# Side-chain swaps in an antibody Fv against a bacterial response regulator

## Sequences and site

Target, a bacterial two-component system response regulator, possibly one domain of it: MTELPIDENTPRILIVEDEPKLGQLLIDYLRAASYAPTLINHGDKVLPYVRQTPPDLILLDLMLPGTDGLTLCREIRRFSDIPIVMVTAKIEEIDRLLGLEIGADDYICKPYSPREVVARVKNHFAPL

Starting Fv: VH: QITLKESGPTLVKPTQTLTLTCTVSGFSLTRYSVHWIRQPPGKALEWLGVIKRLDTTQYNAAFMSRLTITKDNSKNQVVLTMNNMDPVDTATYYCARLLTRIIALDYWGQGTLVTVSS VL: DIQMTQSPSSLSASVGDRVTITCKASQDIENWLAWYQQKPGKAPKLLIYDASTRYTGVPDRFSGSGYGTDFTFTISSLQPEDIATYFCQQYYDRPLTFGQGTKLEIK

Modelled complex:
């Protein structure tokens, strides 16, 4: 069998965020960093999308209409190793989420700069 | 050339702890998850668990009380530790990498037979 | 857990024959199914994933089909080098689970 490459072509980033202006801002910054972002603004649409069109990384807001981010993270881990970066409004929630062992790979607390988000995404794809 | 190779003891006594090392080459543990699978003689393969790129783990519930998977990215090693071995744990143990984040296992080690008996 | 039931358990066929192996899932797994070849003392090799997609470098005589619960693996014209055990695996839901295998022999 031939060696499969590390996927360094345009990585697909799923943004799960219900605030339209923040979602668009993240799209713009991730595109400028040569990623391929997709935005989903309702929790109920996430699992079908991930199964059908698996992204290379998920930015997952904790608070969503429909299925919430905690539930989504647990459900995605039933079938996937895709990196999940959880986004939360409060830093003390990070300790609670870690105690629940939901399977997230990283956490970002709001408010954040879009540049910080891009830097975290780059760390997940850094070549070595 | 991508390779994985399992190493460790081939004979373990009941109640002892098994430690197996998977040494990988041709890819980075910072980019690929590594899974552990075993095959008891004459039976189907059983998935044990995975260690992901960022060191998080997930275990088969049937084994999670006595199973630990760790890794050292700089040594290209993934380590399986299984406590309280029993003769029913006699199997060939494989490490394998995932083709993509949710697709099947494309590269497997040759496997190592571990016998559990007194 | 999703059970994978594979049949037959063993199979004997002549060079040039069409060989068919089936795999049944205990629940709907869509097309999230792989087929592997394993020769004695060797590592498993991935042949088919997503039920019907051939992995890189796999000869055209190997194919797969199915969706949902019923899956078929076919060797269109058996070659001497195809002696092996073949098994299916689902990756729809964890734990990952495998068929018991089909030992294929040449007459």
């Amino acid at each position: 069998m031939t060696e499969l490459p590390i996927d360094e072509n345009t990585p697909r980033i799923l943004i799960v965020e219900d605030e339209p202006k923040l979602g668009q801002l993240l799209i713009d910054y991730l595109r400028a960093a040569s990623y391929a972002p997709t935005l989903i603004n309702h929790g109920d649409k996430v699992l079908p999308y991930v199964r059908q069109t698996p992204p290379d990384l998920i930015l997952l807001d904790l608070m969503l209409p429909g299925t919430d981010g905690l539930t989504l993270c647990r459900e995605i881990r039933r079938f996937s190793d895709i990196p999940i970066v959880m986004v939360t409004a409060k830093i003390e929630e990070i300790d609670r989420l870690l105690g629940l062992e939901i399977g997230a790979d990283d956490y970002i607390c709001k408010p954040y700069s879009p540049r910080e988000v891009v830097a975290r995404v780059k760390n997940h794809f850094a070549p070595l | 050339q991508i390779t994985l190779k399992e190493s460790g003891p081939t004979l373990v006594k009941p109640t002892q702890t098994l430690t197996l090392t998977c040494t990988v080459s041709g890819f980075s543990l910072t980019r690929y998850s590594v899974h552990w699978i075993r095959q008891p003689p004459g039976k189907a393969l059983e998935w044990l668990g995975v260690i992901k790129r960022l060191d998080t783990t997930q275990y088969n519930a049937a084994f999670m009380s006595r199973l630990t998977i760790t890794k050292d990215n700089s040594k290209n090693q993934v380590v399986l530790t299984m406590n309280n071995m029993d003769p029913v744990d006699t199997a060939t143990y494989y490490c394998a990498r995932l083709l993509t984040r949710i697709i099947a296992l494309d590269y497997w080690g040759q496997g190592t037979l571990v016998t559990v008996s007194s | 857990d999703i059970q994978m039931t594979q049949s037959p358990s063993s199979l004997s066929a002549s060079v040039g024959d069409r060989v068919t192996i089936t795999c049944k899932a205990s629940q709907d797994i869509e097309n999230w199914l792989a087929w592997y070849q394993q020769k004695p003392g060797k590592a498993p090799k991935l042949l088919i994933y997503d039920a019907s997609t051939r992995y890189t470098g796999v000869p055209d005589r190997f194919s797969g089909s199915g969706y949902g619960t019923d899956f078929t693996f076919t060797i269109s014209s058996l070659q001497p080098e195809d002696i092996a055990t073949y098994f299916c695996q689902q990756y729809y839901d964890r734990p990952l689970t495998f068929g018991q295998g089909t030992k294929l022999e040449i007459k």

Binder residues are prefixed HC (heavy chain) or LC (light chain), and unprefixed residues belong to the target. Numbering is sequential along each chain, not by an antibody scheme. All structures and outcomes were computed, and no affinity measurement supports them.

The site centred on target residues R77 to I82, where a helix ran into a loop. HC S33, HC H35, HC K52 and LC R94 surrounded the acidic D81. The light chain also met the helical R51 and R78, while the heavy chain reached D56, D105 and the stretch from H124 to A126.

## Heavy-chain contacts at the C-terminus and D81

The first candidate, HC T30I, changed a CDR-H1 residue with no persistent target contact. It was predicted to be neutral, so the starting Fv remained the baseline, the best design so far. The isoleucine rested against L128, a terminal residue perhaps too exposed to reward a hydrophobic partner.

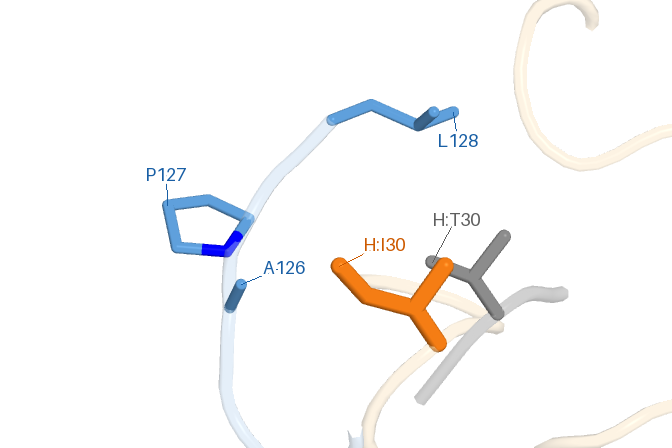
HC T30I is shown with A126, P127 and L128, with the old side chain gray, the new one orange and target residues blue. These views use one predicted model apiece and draw its polar contacts as dashes; a bond that most other predictions lack is treated as absent in the text.

HC S33N replaced a CDR-H1 serine that lay against D81 and hydrogen-bonded to it. The result was a large predicted loss. No reliable complex could be modelled, but the longer amide may not have fitted where the small hydroxyl met the carboxylate.

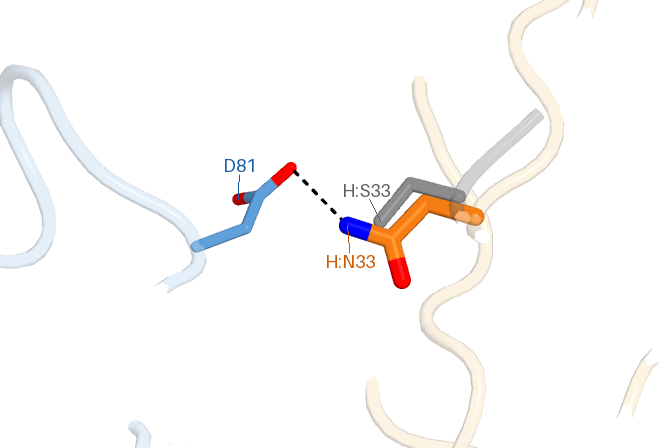
HC S33N is shown beside D81.

In CDR-H2, HC R53Q removed an arginine that hydrogen-bonded to the H124 backbone. This swap was expected to enhance affinity and became the baseline. The glutamine only grazed D81, but the Fv shifted, forming a salt bridge from HC R31 to D7 and a hydrogen bond from HC T100 to E3. The benefit probably came from that repositioning more than from the glutamine's own contact.

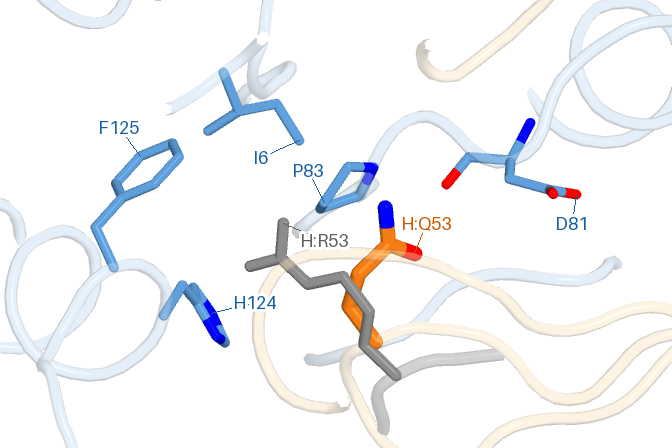
HC R53Q is shown with D81, P83, H124 and F125.

## Light-chain contacts at R51 and R78 to D81

LC W32Q/Y92E exchanged two aromatics lying against R51. The CDR-L1 tryptophan also touched F79, and the CDR-L3 tyrosine bonded to R51 through its backbone. Predicted affinity was essentially unchanged, and the pair was not kept. LC Q32 hydrogen-bonded to R51 and LC E92 formed a salt bridge with it, while the Fv moved and lost its links to D7 and E3. The new polar contacts may simply have offset those surrendered.

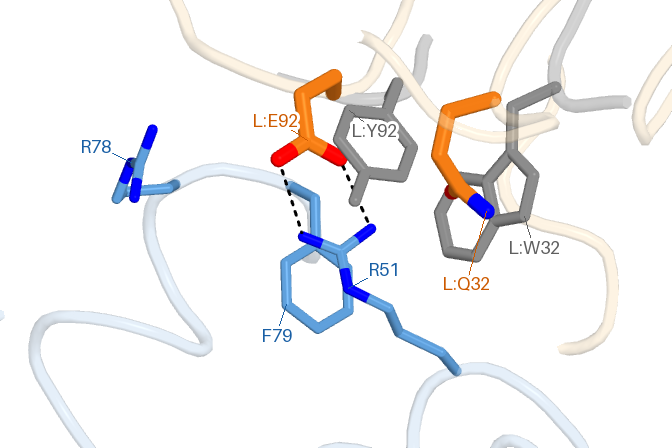
LC W32Q/Y92E is shown with R51, R78 and F79.

LC R94Y altered a CDR-L3 arginine that formed a salt bridge with D81, lay along R78 and S80, and shared a backbone hydrogen bond with R78. It was predicted to be strongly deleterious. The model yielded no dependable pose, plausibly because tyrosine could not supply the charge paired with D81.

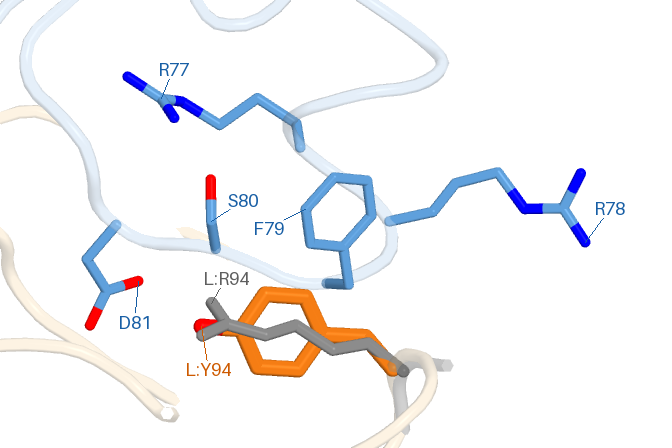
LC R94Y is overlaid on the baseline pose beside R77 to D81.

LC R94G removed the same side chain from its place against R78, S80 and D81. This too was expected to reduce affinity sharply, and the binding geometry was uncertain. Glycine could in principle keep the backbone bond, which suggested that the side chain was what mattered, although added loop flexibility could have contributed.

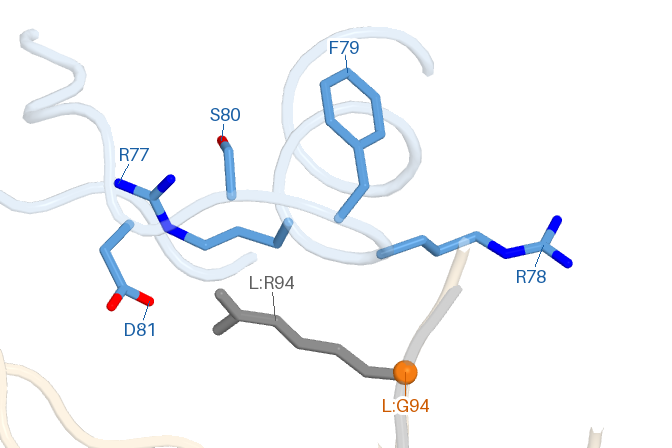
LC R94G is overlaid on the baseline pose beside R77 to D81.

The next candidate combined LC R94H, at that D81 salt bridge, with HC T56V, at a CDR-H2 threonine hydrogen-bonded to D105. A large predicted loss followed, with no trustworthy complex to inspect. Histidine is short and mostly uncharged, and valine lacks a hydroxyl, so either swap could have contributed.

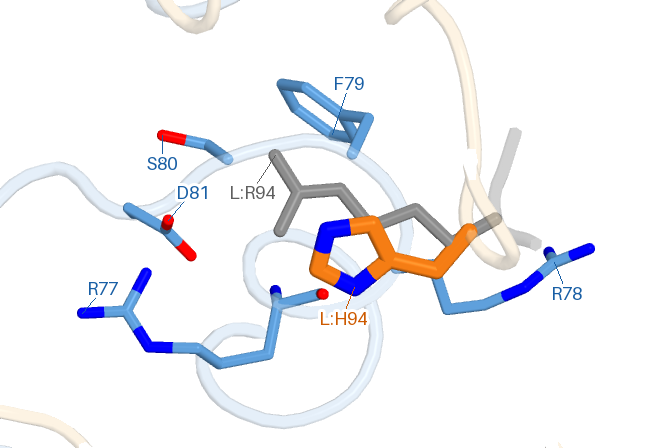
LC R94H is shown with R77 to D81.

## CDR-H2 beside R77 and D81

HC V50R, at a valine in marginal contact with D81, was paired with LC Y92K, at the tyrosine against R51. Together they were predicted to be deleterious. HC R50 formed a salt bridge with D81 but approached R77, and LC K92 sat near R51. The Fv shifted and lost bonds to D7, E3 and D105. Repulsion between positive charges was plausible at both sites, but this candidate could not separate them.

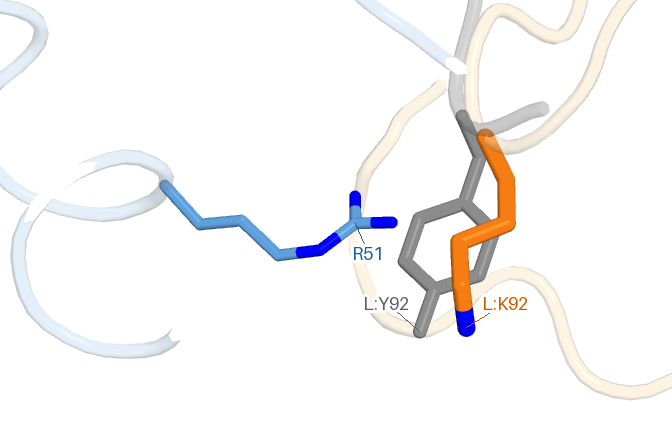
LC Y92K is shown beside R51.

HC K52E reversed the charge of a lysine that lay against D81, close to the similarly charged R77. Predicted affinity fell steeply. No credible pose emerged, but any attraction to R77 was presumably outweighed by placing a carboxylate beside D81.

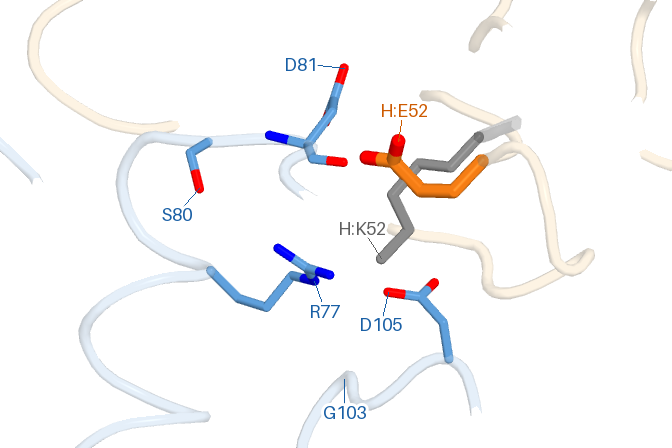
HC K52E is overlaid on the baseline pose with R77, D81 and D105.

HC K52R kept the positive charge at that position between R77 and D81. It gave a predicted gain and joined HC R53Q in the baseline. The arginine formed a salt bridge with D81 and leaned on R77 despite their shared charge. As the pose adjusted, HC Q53 met P83 and HC R101 bonded to the E8 backbone, while the D7 and E3 bonds disappeared. The longer, broader side chain probably engaged D81 better than lysine had.

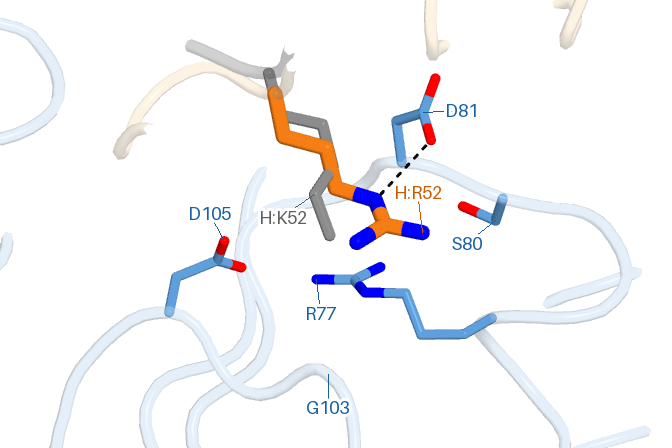
HC K52R is shown with R77, D81 and D105.

## The surface around Q52, P54 and F79

HC I103N replaced a CDR-H3 isoleucine resting on P54 and F79, alongside LC N31K at a CDR-L1 position without a stable contact. The pair was predicted to be beneficial, and both swaps were carried forward. HC N103 only brushed P54, F79 and S80, LC K31 scarcely reached Q52, and LC W32 lost contact with F79. These sparser contacts did not explain the result, and neither swap was tested alone.

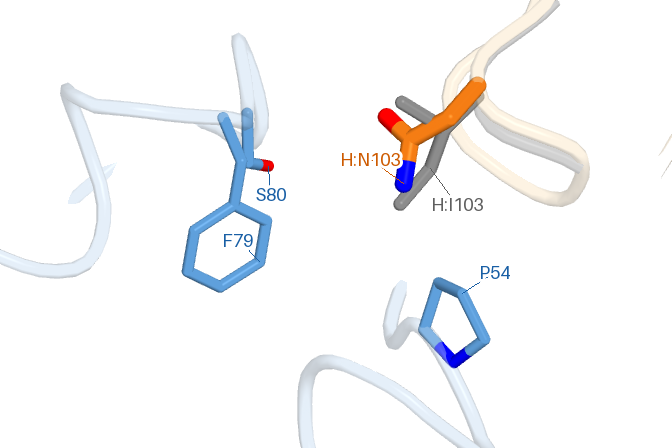
HC I103N is shown with P54, F79 and S80.

## The D81 pocket and neighbouring CDR-L3

HC V50R was next applied alone to the valine at the edge of D81. It was expected to reduce affinity. HC R50 took up a salt bridge with D81, near R77, while HC R52 switched from D81 to D105 and HC T56 lost its hydrogen bond there. The added arginine apparently displaced an existing partner of D81.

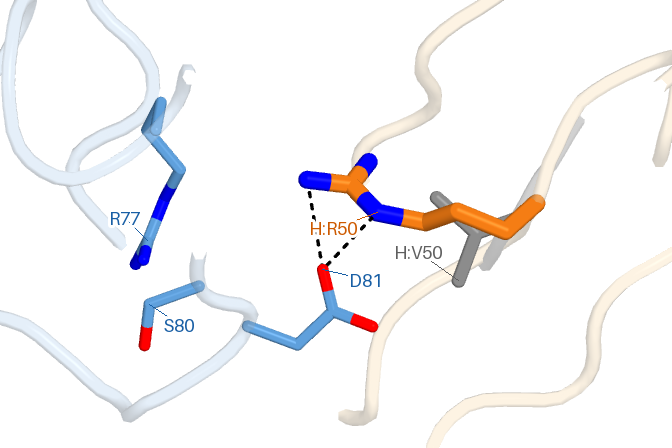
HC V50R is shown with R77, S80 and D81.

LC R94Y was repeated on the updated baseline, where the arginine still contacted R78, S80 and D81. It again brought a predicted loss, though a smaller one. The tyrosine kept the backbone bond to R78 and hydrogen-bonded to D81, but HC Q58 lost its bond to the R77 backbone. A neutral hydroxyl seemed an incomplete substitute for the salt bridge.

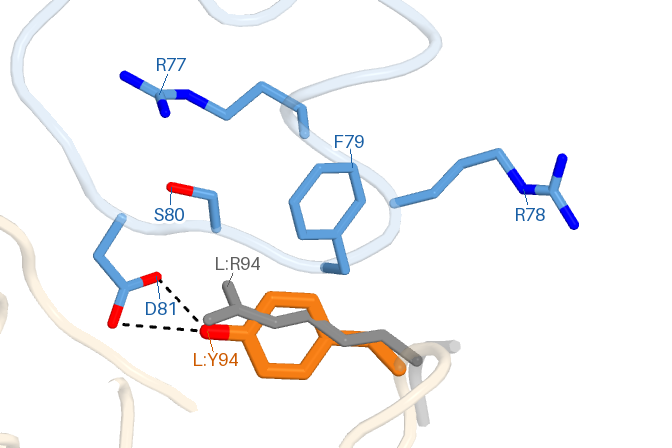
LC R94Y is shown with R77 to D81.

HC V50Y put an aromatic ring in place of the valine bordering D81. This swap was predicted to be deleterious. The tyrosine hydrogen-bonded to D81, yet HC R52 again moved to D105, and HC Q58 released R77. Because charged and neutral replacements behaved alike, crowding was the likeliest shared cause.

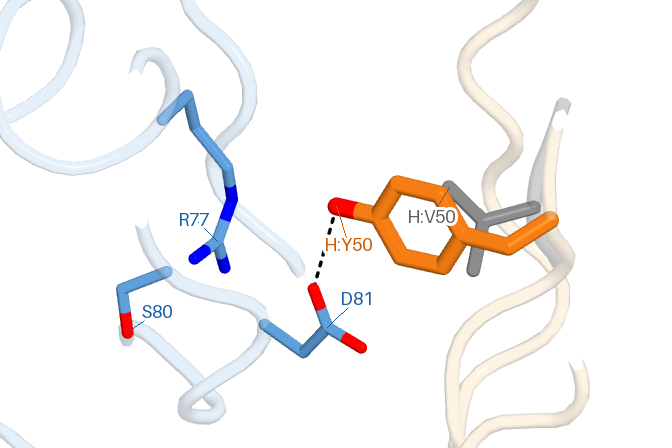
HC V50Y is shown with R77, S80 and D81.

LC Y91L changed a CDR-L3 tyrosine that made only glancing contact with R51 and F79. No appreciable change in affinity was predicted, and the baseline stood. Leucine touched both just as lightly, suggesting that the ring added little.

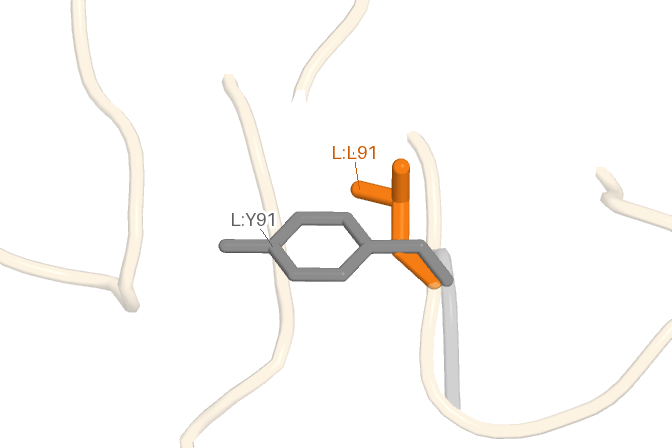
LC Y91L is shown with no target residue near enough to draw.

LC Y91S placed a small polar residue at the same fringe of R51 and F79. It was also predicted to be neutral and was not retained. The faint contacts persisted, while HC N103 gained a bond to the F79 backbone and HC R101 lost one to E8. Side-chain size appeared to matter little here.

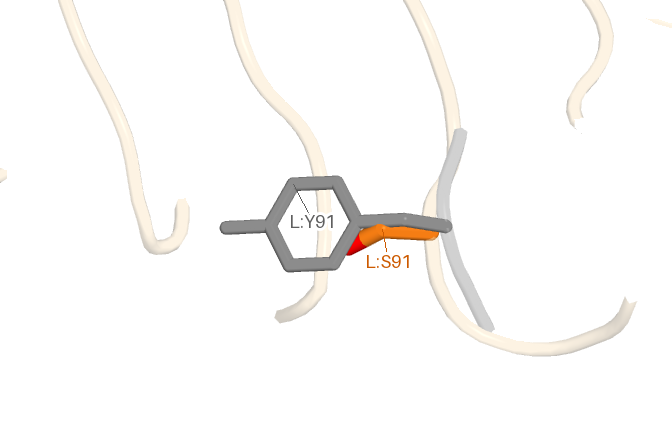
LC Y91S is shown with no target residue near enough to draw.

## The whole interface

The best design carried HC K52R/R53Q/I103N and LC N31K, with a confidently modelled interface and a large predicted gain over the start.

Its sequence: VH: QITLKESGPTLVKPTQTLTLTCTVSGFSLTRYSVHWIRQPPGKALEWLGVIRQLDTTQYNAAFMSRLTITKDNSKNQVVLTMNNMDPVDTATYYCARLLTRINALDYWGQGTLVTVSS VL: DIQMTQSPSSLSASVGDRVTITCKASQDIEKWLAWYQQKPGKAPKLLIYDASTRYTGVPDRFSGSGYGTDFTFTISSLQPEDIATYFCQQYYDRPLTFGQGTKLEIK

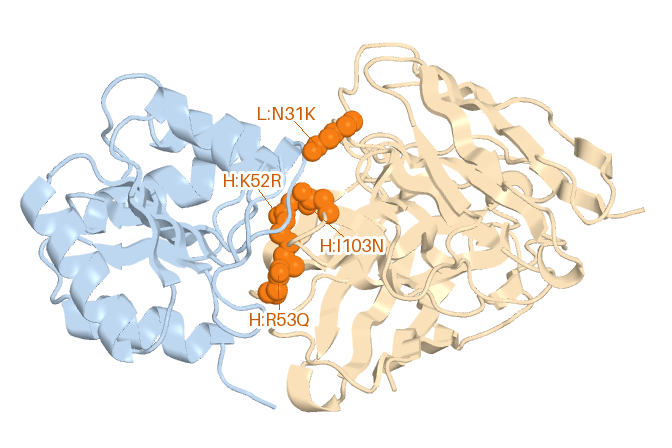
The final complex is shown with the target pale blue, the binder pale orange and side chains that differ from the start as orange spheres.

The predictions favored a binder organized around D81, with arginines at HC 52 and LC 94 supplying salt bridges, and a small HC S33 and HC H35 supplying hydrogen bonds. Around that core, HC R101 paired with D56, LC D93 with R78, HC T56 with D105 and HC Q58 with the R77 backbone, although none was probed alone. Glutamine was preferred to arginine at HC 53, and HC N103 and LC K31 were favored as a pair. R51 accepted either the aromatic pair or glutamine and glutamate at LC 32 and LC 92, while HC 30 and LC 91 tolerated the swaps tried.

The predictions argued against an acid at HC 52, asparagine at HC 33, loss of the LC 94 arginine, and bulk at HC 50, even when that bulk made a new bond to D81.